# Editing a minibinder against a DUF4258 protein

The target is a DUF4258 domain-containing protein from Eubacteriales, possibly a single domain of the full protein. The binder is a helical minibinder of 90 residues.

Target sequence: MDPKIVIRRAAENEEYYFDLPHALEEADKDAITVYDVEEVMIKGKINQKNPSKNRYRLRYKDIQIVVELVNCEVNIITVMREDRRDNYGKNL

Starting binder sequence: MDEIIKEVIEELRNSGGQRELVKRAKESGNSDEILEAAIEIVKEIDTSDEDKEKLPLLESKDADPDAISKEYPDSIVMQFLVSFLKQLRQ

A model of the two together, with the target as the first chain:
């Protein structure tokens, strides 16, 4: 099944999980709500894939999330806000 | 009891977080203990004393997760626990 469809449906059905405690710590630090995460899952675009680990980076507005699919279950690995001048451009 | 909860939290952090909490709760029929463990994990993350005072609201059998979600829309902690409680009740 298309991973974008799986991820969108997981948000719509509230059938996804957080990697604890890391994903919640990052969300709290960046003031990201569960609604923000669901919005990225539904409206976001996959902009990076790691097929060997079934990991997908999604982006919508200034928020990125990394999800992992385990037996079609969606697990939120990390979340973050982006500044266009933030660490991602510098560490590449 | 407190020590048992610590052991459950430590095991669950090593084996997948929320997904494992839900799985153990459904397999054991021990939803109340697993919810308490989830609340203890959240207390380690949450920096707000106000959120910590509100966590016991989720332990009530009369808890309405949709009402709680609306009351605390900006609290990641409360939104997570609401989602978790809904998953336990499925």
């Amino acid at each position: 099944m298309d991973p974008k469809i799986v991820i969108r449906r997981a948000a719509e059905n509230e059938e996804y999980y957080f990697d604890l405690p890391h994903a919640l710590e990052e969300a709290d630090k960046d003031a990201i709500t569960v609604y923000d995460v669901e919005e990225v899952m539904i409206k976001g675009k996959i902009n990076q894939k790691n097929p060997s680990k079934n990991r997908y980076r999604l982006r919508y507005k200034d928020i990125q999330i990394v999800v992992e699919l385990v037996n079609c279950e969606v697990n939120i690995i990390t979340v973050m806000r982006e500044d266009r001048r933030d660490n991602y451009g510098k560490n590449l | 009891m407190d020590e048992i909860i610590k052991e459950v939290i430590e095991e669950l952090r090593n084996s997948g977080g929320q997904r494992e909490l839900v799985k153990r709760a459904k397999e054991s029929g021990n939803s109340d203990e697993i919810l308490e463990a989830a609340i203890e994990i959240v207390k380690e993350i949450d920096t707000s004393d106000e959120d910590k005072e509100k966590l016991p609201l989720l332990e009530s059998k009369d808890a309405d997760p949709d009402a709680i979600s609306k009351e605390y829309p900006d609290s990641i902690v409360m939104q997570f626990l609401v989602s978790f409680l809904k998953q336990l009740r499925q």

The site on the target takes in a loop around Tyr17 and Phe18, a helix bearing Leu24, Glu25 and Asp28, the stretch from Ala31 to Val37, and nearby strand residues. Every structure and binding outcome here is computed from models of the complex, and none is measured. Each candidate is made from the incumbent, the best design so far, and compared with it.

## 1. Binder Gln18

The edit is phenylalanine in place of Gln18, in the binder's second helix. The glutamine rests against target Tyr17 and Leu20 and hydrogen-bonds to the backbone of target Phe18 through both its side chain and its own backbone.

The edit is predicted to weaken the interaction, so the incumbent stays. The model finds no reliable placement for this candidate. A phenyl ring cannot replace the amide's hydrogen bond, which may explain the loss.

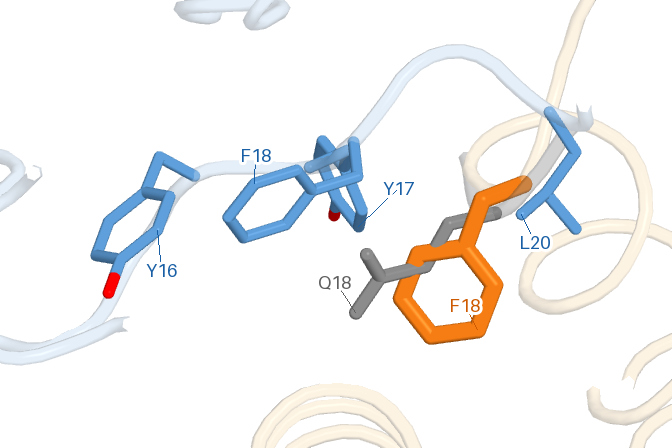
Phenylalanine in place of binder Gln18 near target Tyr16, Tyr17, Phe18 and Leu20, with the old side chain gray, the new one orange and target residues blue. The close-ups each come from a single predicted structure, whose polar contacts are dashed; the description keeps to bonds found in a majority of the models.

## 2. Binder Gln87

This candidate has aspartate in place of Gln87, in the sixth helix. The glutamine hydrogen-bonds to the backbone of target Tyr16 and lies against Tyr17.

With aspartate, the binder is expected to bind less readily, and the edit is dropped. Its position on the target is uncertain. Aspartate is shorter, cannot donate a hydrogen bond and may be repelled by target Glu14.

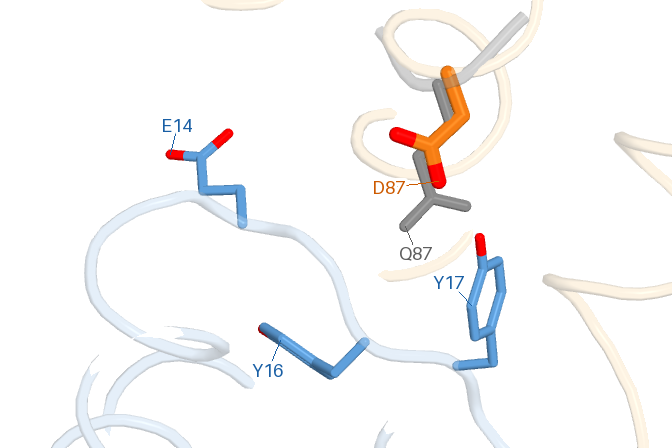
Aspartate in place of binder Gln87, overlaid on the earlier pose, with target Glu14, Tyr16 and Tyr17.

## 3. Binder Gln18

The edit is asparagine in place of Gln18, which touches target Tyr17 and Leu20 and bonds to the Phe18 backbone.

The model suggests that this probably diminishes binding, and the incumbent stands. No dependable pose emerges. Asparagine keeps the amide but is one carbon shorter, so it may not reach the target backbone.

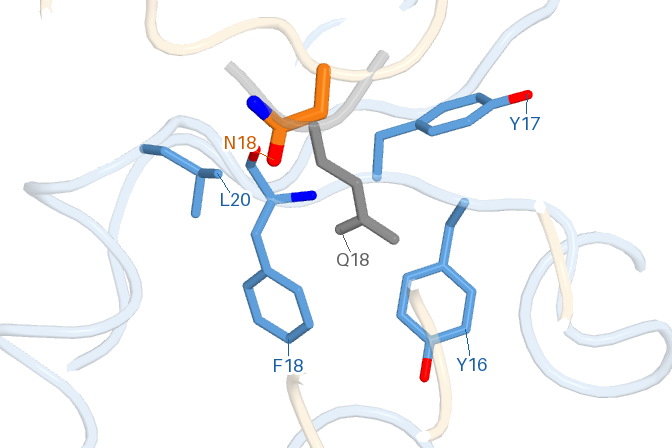
Asparagine in place of binder Gln18, overlaid on the earlier pose, with target Tyr16, Tyr17, Phe18 and Leu20.

## 4. Binder Ile45 and Gln87

Two edits come together: serine in place of Ile45 and lysine in place of Gln87. The isoleucine, in a loop, leans on target Leu24 and Glu25. The glutamine meets target Tyr17 and the Tyr16 backbone.

The pair yields a much tighter predicted binder, which becomes the incumbent. Ser45 sits against target Pro21 and Glu25, while Lys87 keeps the glutamine's contacts. Binder Ile41 now reaches target Pro21, and binder Asp46 packs against target Glu25 and hydrogen-bonds to it through its own backbone. Binder Ser69 and Gln79 let go of target Tyr35, and binder Ile76 leaves target Leu24.

The smaller serine may let the loop settle closer, and lysine is a long hydrogen-bond donor whose charge suits an acidic neighborhood. Neither edit is tested alone, so the credit cannot be divided.

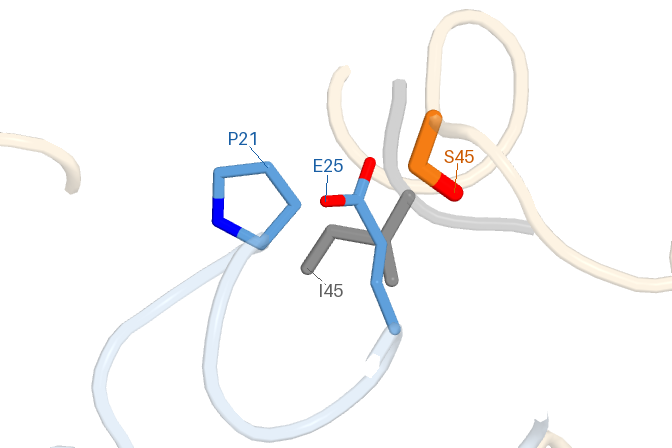
Serine in place of binder Ile45, with the old binder overlaid on the new pose, beside target Pro21 and Glu25.

## 5. Binder Gln18

This candidate carries leucine in place of Gln18, which in the incumbent touches target Tyr17 and bonds to the Phe18 backbone.

In the modelled complex it binds far less favorably, and it is set aside. Leucine still meets Tyr17, but the hydrogen bond is gone. Nonpolar packing of similar size seems unable to make up for that bond.

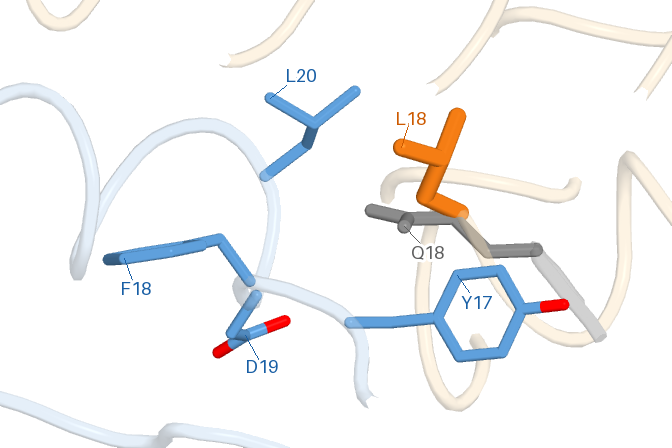
Leucine in place of binder Gln18, with target Tyr17, Phe18, Asp19 and Leu20.

## 6. Binder Thr47

The edit is tyrosine in place of Thr47, a loop residue lying against target Leu24, Glu25 and Asp28.

The predicted change in binding is a large decrease, so threonine stays. The model cannot place the candidate with confidence. The ring may be too bulky where the loop runs close to the target helix.

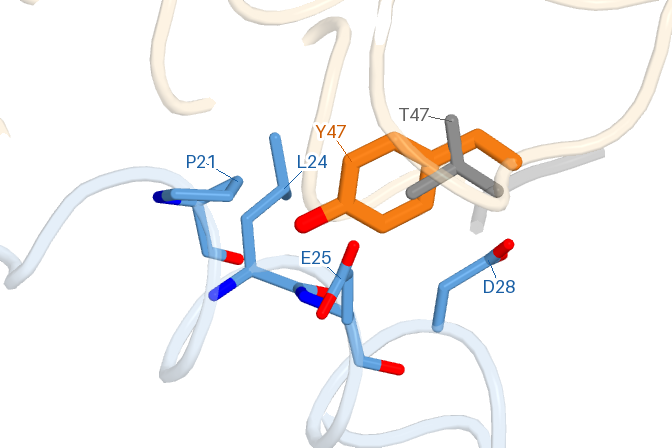
Tyrosine in place of binder Thr47, overlaid on the earlier pose, with target Pro21, Leu24, Glu25 and Asp28.

## 7. Binder Val77

Here the edit is serine in place of Val77, a sixth-helix residue that only grazes target Leu24 and Asp28.

The interaction is predicted to weaken, and valine is kept. Serine just brushes Leu24. Binder Ile76 loses target Thr33, binder Gln18 gains target Asp19, and binder Asp51 no longer sits near the like charge of target Asp28. These mixed shifts explain little, though valine may help support the binder's own packing.

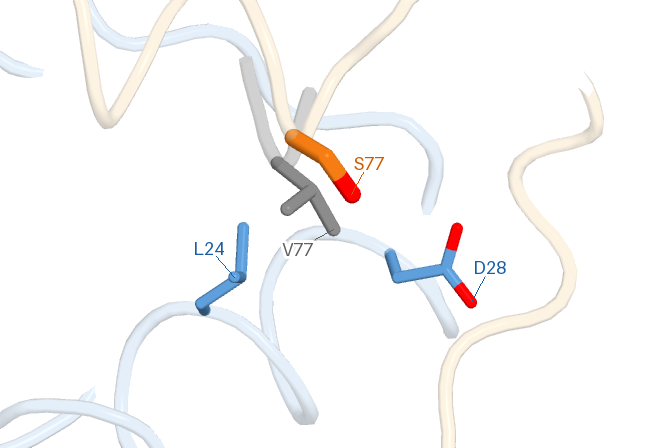
Serine in place of binder Val77, with target Leu24 and Asp28.

## 8. Binder Ile76

This candidate has tryptophan in place of Ile76, which nestles from the sixth helix among target Ala27, Asp28, Ala31 and Thr33.

The binder is now expected to bind far less readily, and the edit is discarded. No well-defined complex results. The indole is probably too large for this patch.

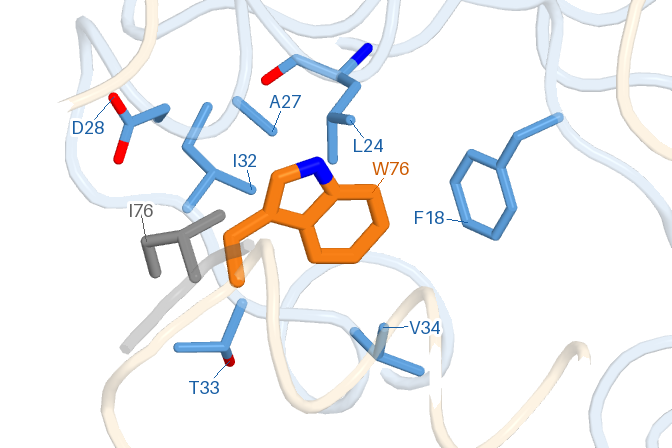
Tryptophan in place of binder Ile76, with target Leu24, Ala27, Asp28, Ile32, Thr33 and Val34.

## 9. Binder Gln18 and Ser45

The edits are histidine in place of Gln18 and histidine in place of Ser45. The glutamine engages target Tyr17 and the Phe18 backbone, and the serine touches target Pro21 and Glu25.

According to the model, the pair greatly diminishes binding, and neither edit is kept. The pose is unresolved. One ring could disrupt the backbone hydrogen bond and the other crowd the loop, but their effects cannot be separated.

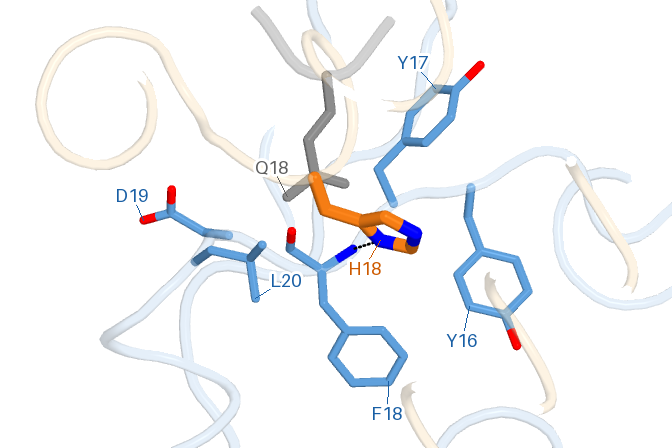
Histidine in place of binder Gln18, with target Tyr16, Tyr17, Phe18, Asp19 and Leu20.

## 10. Binder Gln18

The edit is tyrosine in place of Gln18, the partner of target Tyr17 and the Phe18 backbone.

It yields a looser predicted binder, and the incumbent holds. The tyrosine touches target Tyr17 but makes no bond to Phe18, while binder Arg19 and Val22 both lose Tyr17. The ring seems to displace its neighbors, and its hydroxyl does not stand in for the amide.

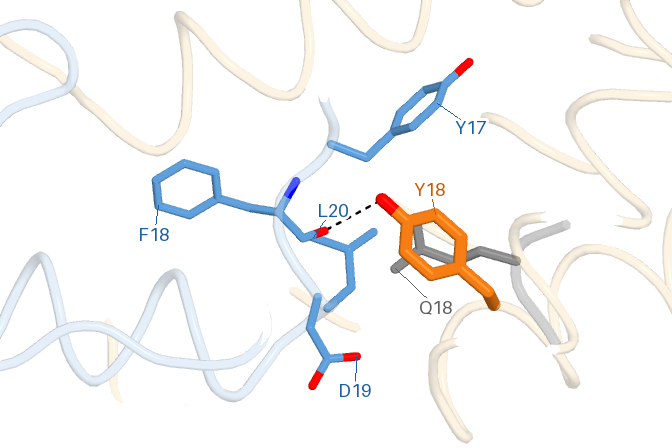
Tyrosine in place of binder Gln18, with the old binder overlaid on the new pose, beside target Tyr17, Phe18, Asp19 and Leu20.

## 11. Binder Ile41

This candidate has leucine in place of Ile41, which packs from the third helix against target Leu20 and Pro21.

In the modelled complex it binds more favorably, and it becomes the incumbent. Leucine touches the same residues, so the contacts do not account for the gain. It may fit this nonpolar surface better, and it generally favors a helix more than isoleucine does.

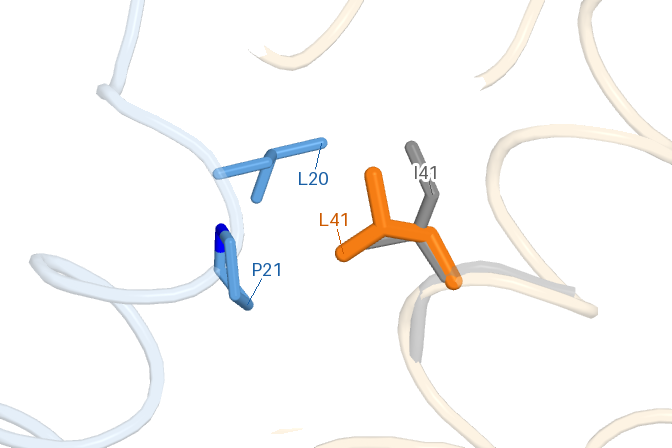
Leucine in place of binder Ile41, with target Leu20 and Pro21.

## 12. Binder Gln18

The edit is again tyrosine in place of Gln18, now alongside binder Leu41. Here the glutamine touches target Tyr17 and Leu20 and bonds to the Phe18 backbone.

The computed change in binding is a large decrease, and glutamine stays. Tyrosine retains only Tyr17. Binder Ile76 shifts from target Ala31 toward Phe18, Leu24 and Val34, binder Val42 loses target Leu24, and binder Phe80 loses target Ala27. The missing hydrogen bond is again a likely cause, this time with disturbance across the interface.

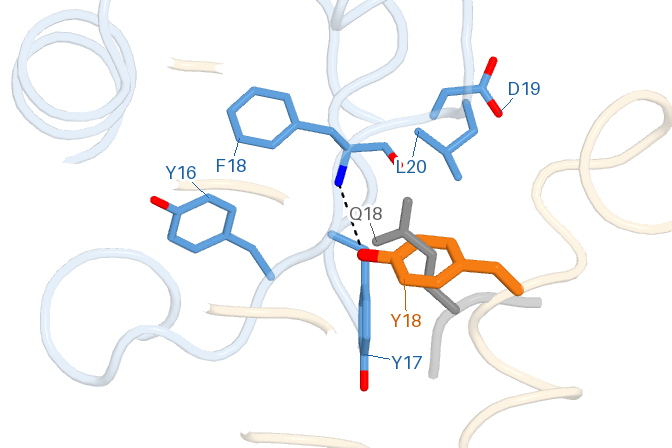
Tyrosine in place of binder Gln18, with target Tyr16, Tyr17, Phe18, Asp19 and Leu20.

## 13. Binder Ile76

This candidate carries leucine in place of Ile76, which contacts target Ala27, Asp28, Ala31 and Thr33.

The model predicts a weaker interaction, so isoleucine remains. Leucine keeps Ala27 and Thr33 but trades Asp28 and Ala31 for Leu24 and Val34. Binder Phe80 moves from target Ala27 and Val34 to Leu20, and binder Val42 loses target Leu24. New contacts from binder Leu12 and Gln79 apparently do not compensate. Side-chain shape seems to matter here even when size is unchanged.

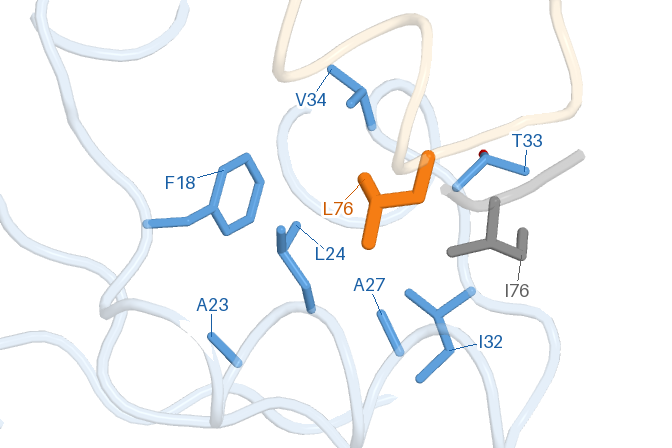
Leucine in place of binder Ile76, with target Leu24, Ala27, Ile32, Thr33 and Val34.

## 14. Binder Phe80

The edit is histidine in place of Phe80, a sixth-helix residue surrounded by target Phe18, Leu24, Ala27, Thr33 and Val34.

With histidine, the binder is expected to bind more readily, and this candidate becomes the incumbent. His80 gives up Ala27 and Thr33, keeps Phe18, Leu24 and Val34, and adds a hydrogen bond to the backbone of target Ile32. Binder Val77 now packs against target Leu24 and Asp28. The smaller ring probably preserves enough nonpolar contact while satisfying a backbone group that phenylalanine cannot.

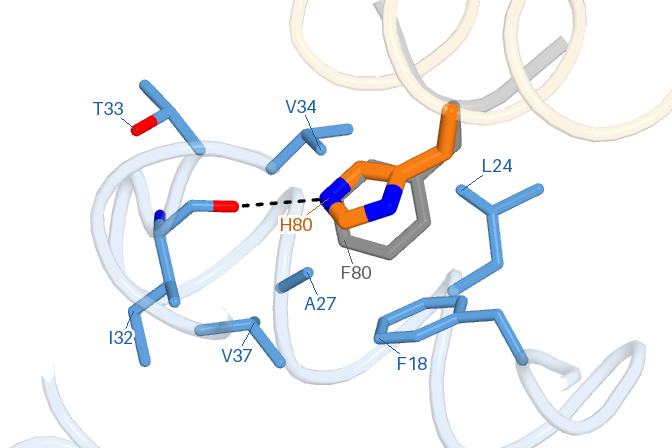
Histidine in place of binder Phe80, with target Phe18, Leu24, Ala27, Ile32, Thr33 and Val34.

## 15. Binder Thr47

This candidate has leucine in place of Thr47, which rests on target Leu24, Glu25 and Asp28.

The model suggests essentially no effect on binding, and the incumbent is retained. Leucine keeps the same partners. Binder Ser45 gains target Pro21 and binder Leu81 gains target Leu24, but binder Ser48 loses its backbone hydrogen bond to target Asp28, and binder Asp46 comes near the like charge of target Glu25. These changes may cancel out.

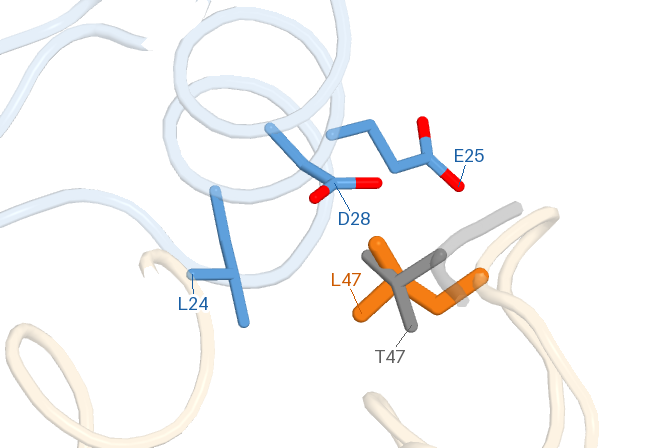
Leucine in place of binder Thr47, with target Leu24, Glu25 and Asp28.

## 16. Binder Gly17

The edit is asparagine in place of Gly17, a second-helix residue with no lasting target contact.

It yields a looser predicted binder and is not carried forward. Asparagine makes no steady contact either. Binder Leu12, Ser15 and Gln18 gain contacts around target Asp19 and Leu20, while binder Val42 loses target Leu24 and binder Ile76 loses target Ala31 and Ile32. The effect looks indirect, perhaps a change in backbone shape that tilts the binder.

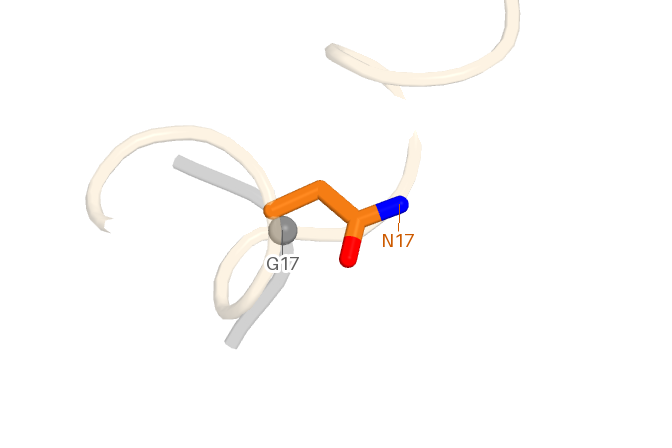
Asparagine in place of binder Gly17, with no target residue close enough to be drawn.

## 17. Binder Ile76

This candidate has arginine in place of Ile76, which now touches target Ala27, Asp28, Ala31, Ile32 and Thr33.

In the modelled complex it binds far less favorably, and the incumbent stays. Arginine keeps most of the packing, forms a salt bridge with Asp28 and hydrogen-bonds to that residue's backbone. The contacts alone do not explain the loss. Confining a long, charged side chain in a largely nonpolar patch may cost more than the salt bridge returns.

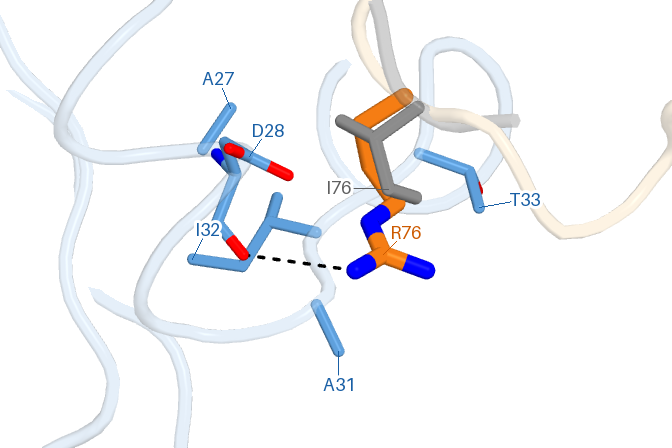
Arginine in place of binder Ile76, with target Ala27, Asp28, Ala31, Ile32 and Thr33.

## 18. Binder Ile76

The edit is proline in place of Ile76, with the same target neighbors: Ala27, Asp28, Ala31, Ile32 and Thr33.

The predicted change in binding is a decrease, and isoleucine is kept. Proline reaches all of these residues, but binder Thr47 loses target Leu24. The ring may fill the patch less fully or alter the local helix backbone.

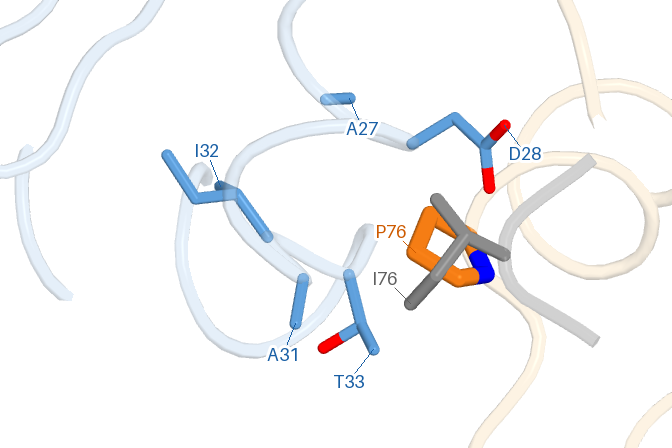
Proline in place of binder Ile76, with target Ala27, Asp28, Ala31, Ile32 and Thr33.

## The resulting design

The best design overall is candidate 14, with leucine in place of Ile41, serine in place of Ile45, histidine in place of Phe80 and lysine in place of Gln87. It is predicted to bind far better than the starting binder, and its interface is modelled with confidence.

Final binder sequence: MDEIIKEVIEELRNSGGQRELVKRAKESGNSDEILEAAIELVKESDTSDEDKEKLPLLESKDADPDAISKEYPDSIVMQHLVSFLKKLRQ

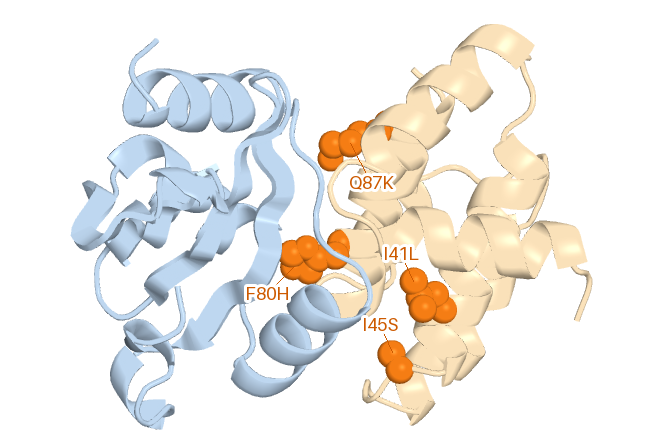
The whole final complex, with the target pale blue, the binder pale orange and the side chains that differ from the start shown as orange spheres.

## What this target wants from a binder

The predictions favor side chains that hydrogen-bond to the target's backbone: binder Gln18 to target Phe18, binder His80 to target Ile32, and binder Lys87 to target Tyr16. Position 18 appears to need glutamine's amide and reach, position 80 a small polar ring, and position 87 a long donor. Nearby, binder Arg19 and Val22 cover target Tyr17, Arg19 forms a salt bridge with target Glu73, and binder Ser15 bonds to target Glu68, though these positions are untested.

Along the target helix, the predictions favor closely fitted nonpolar residues: binder Leu41 on target Leu20 and Pro21, binder Val77 by target Leu24, and binder Ile76 on the patch from target Ala27 to Thr33. The binder's loop does well with serine at 45, judged only together with Lys87, and with threonine or leucine at 47. In the final design, its backbone bonds to target Glu25 and Asp28.

The predictions disfavor replacing binder Gln18 or Ile76 with any residue tried, and likewise tyrosine at 47, serine at 77, aspartate at 87 and asparagine at 17. An added salt bridge or new contacts elsewhere need not improve predicted binding, as the arginine and leucine at position 76 show.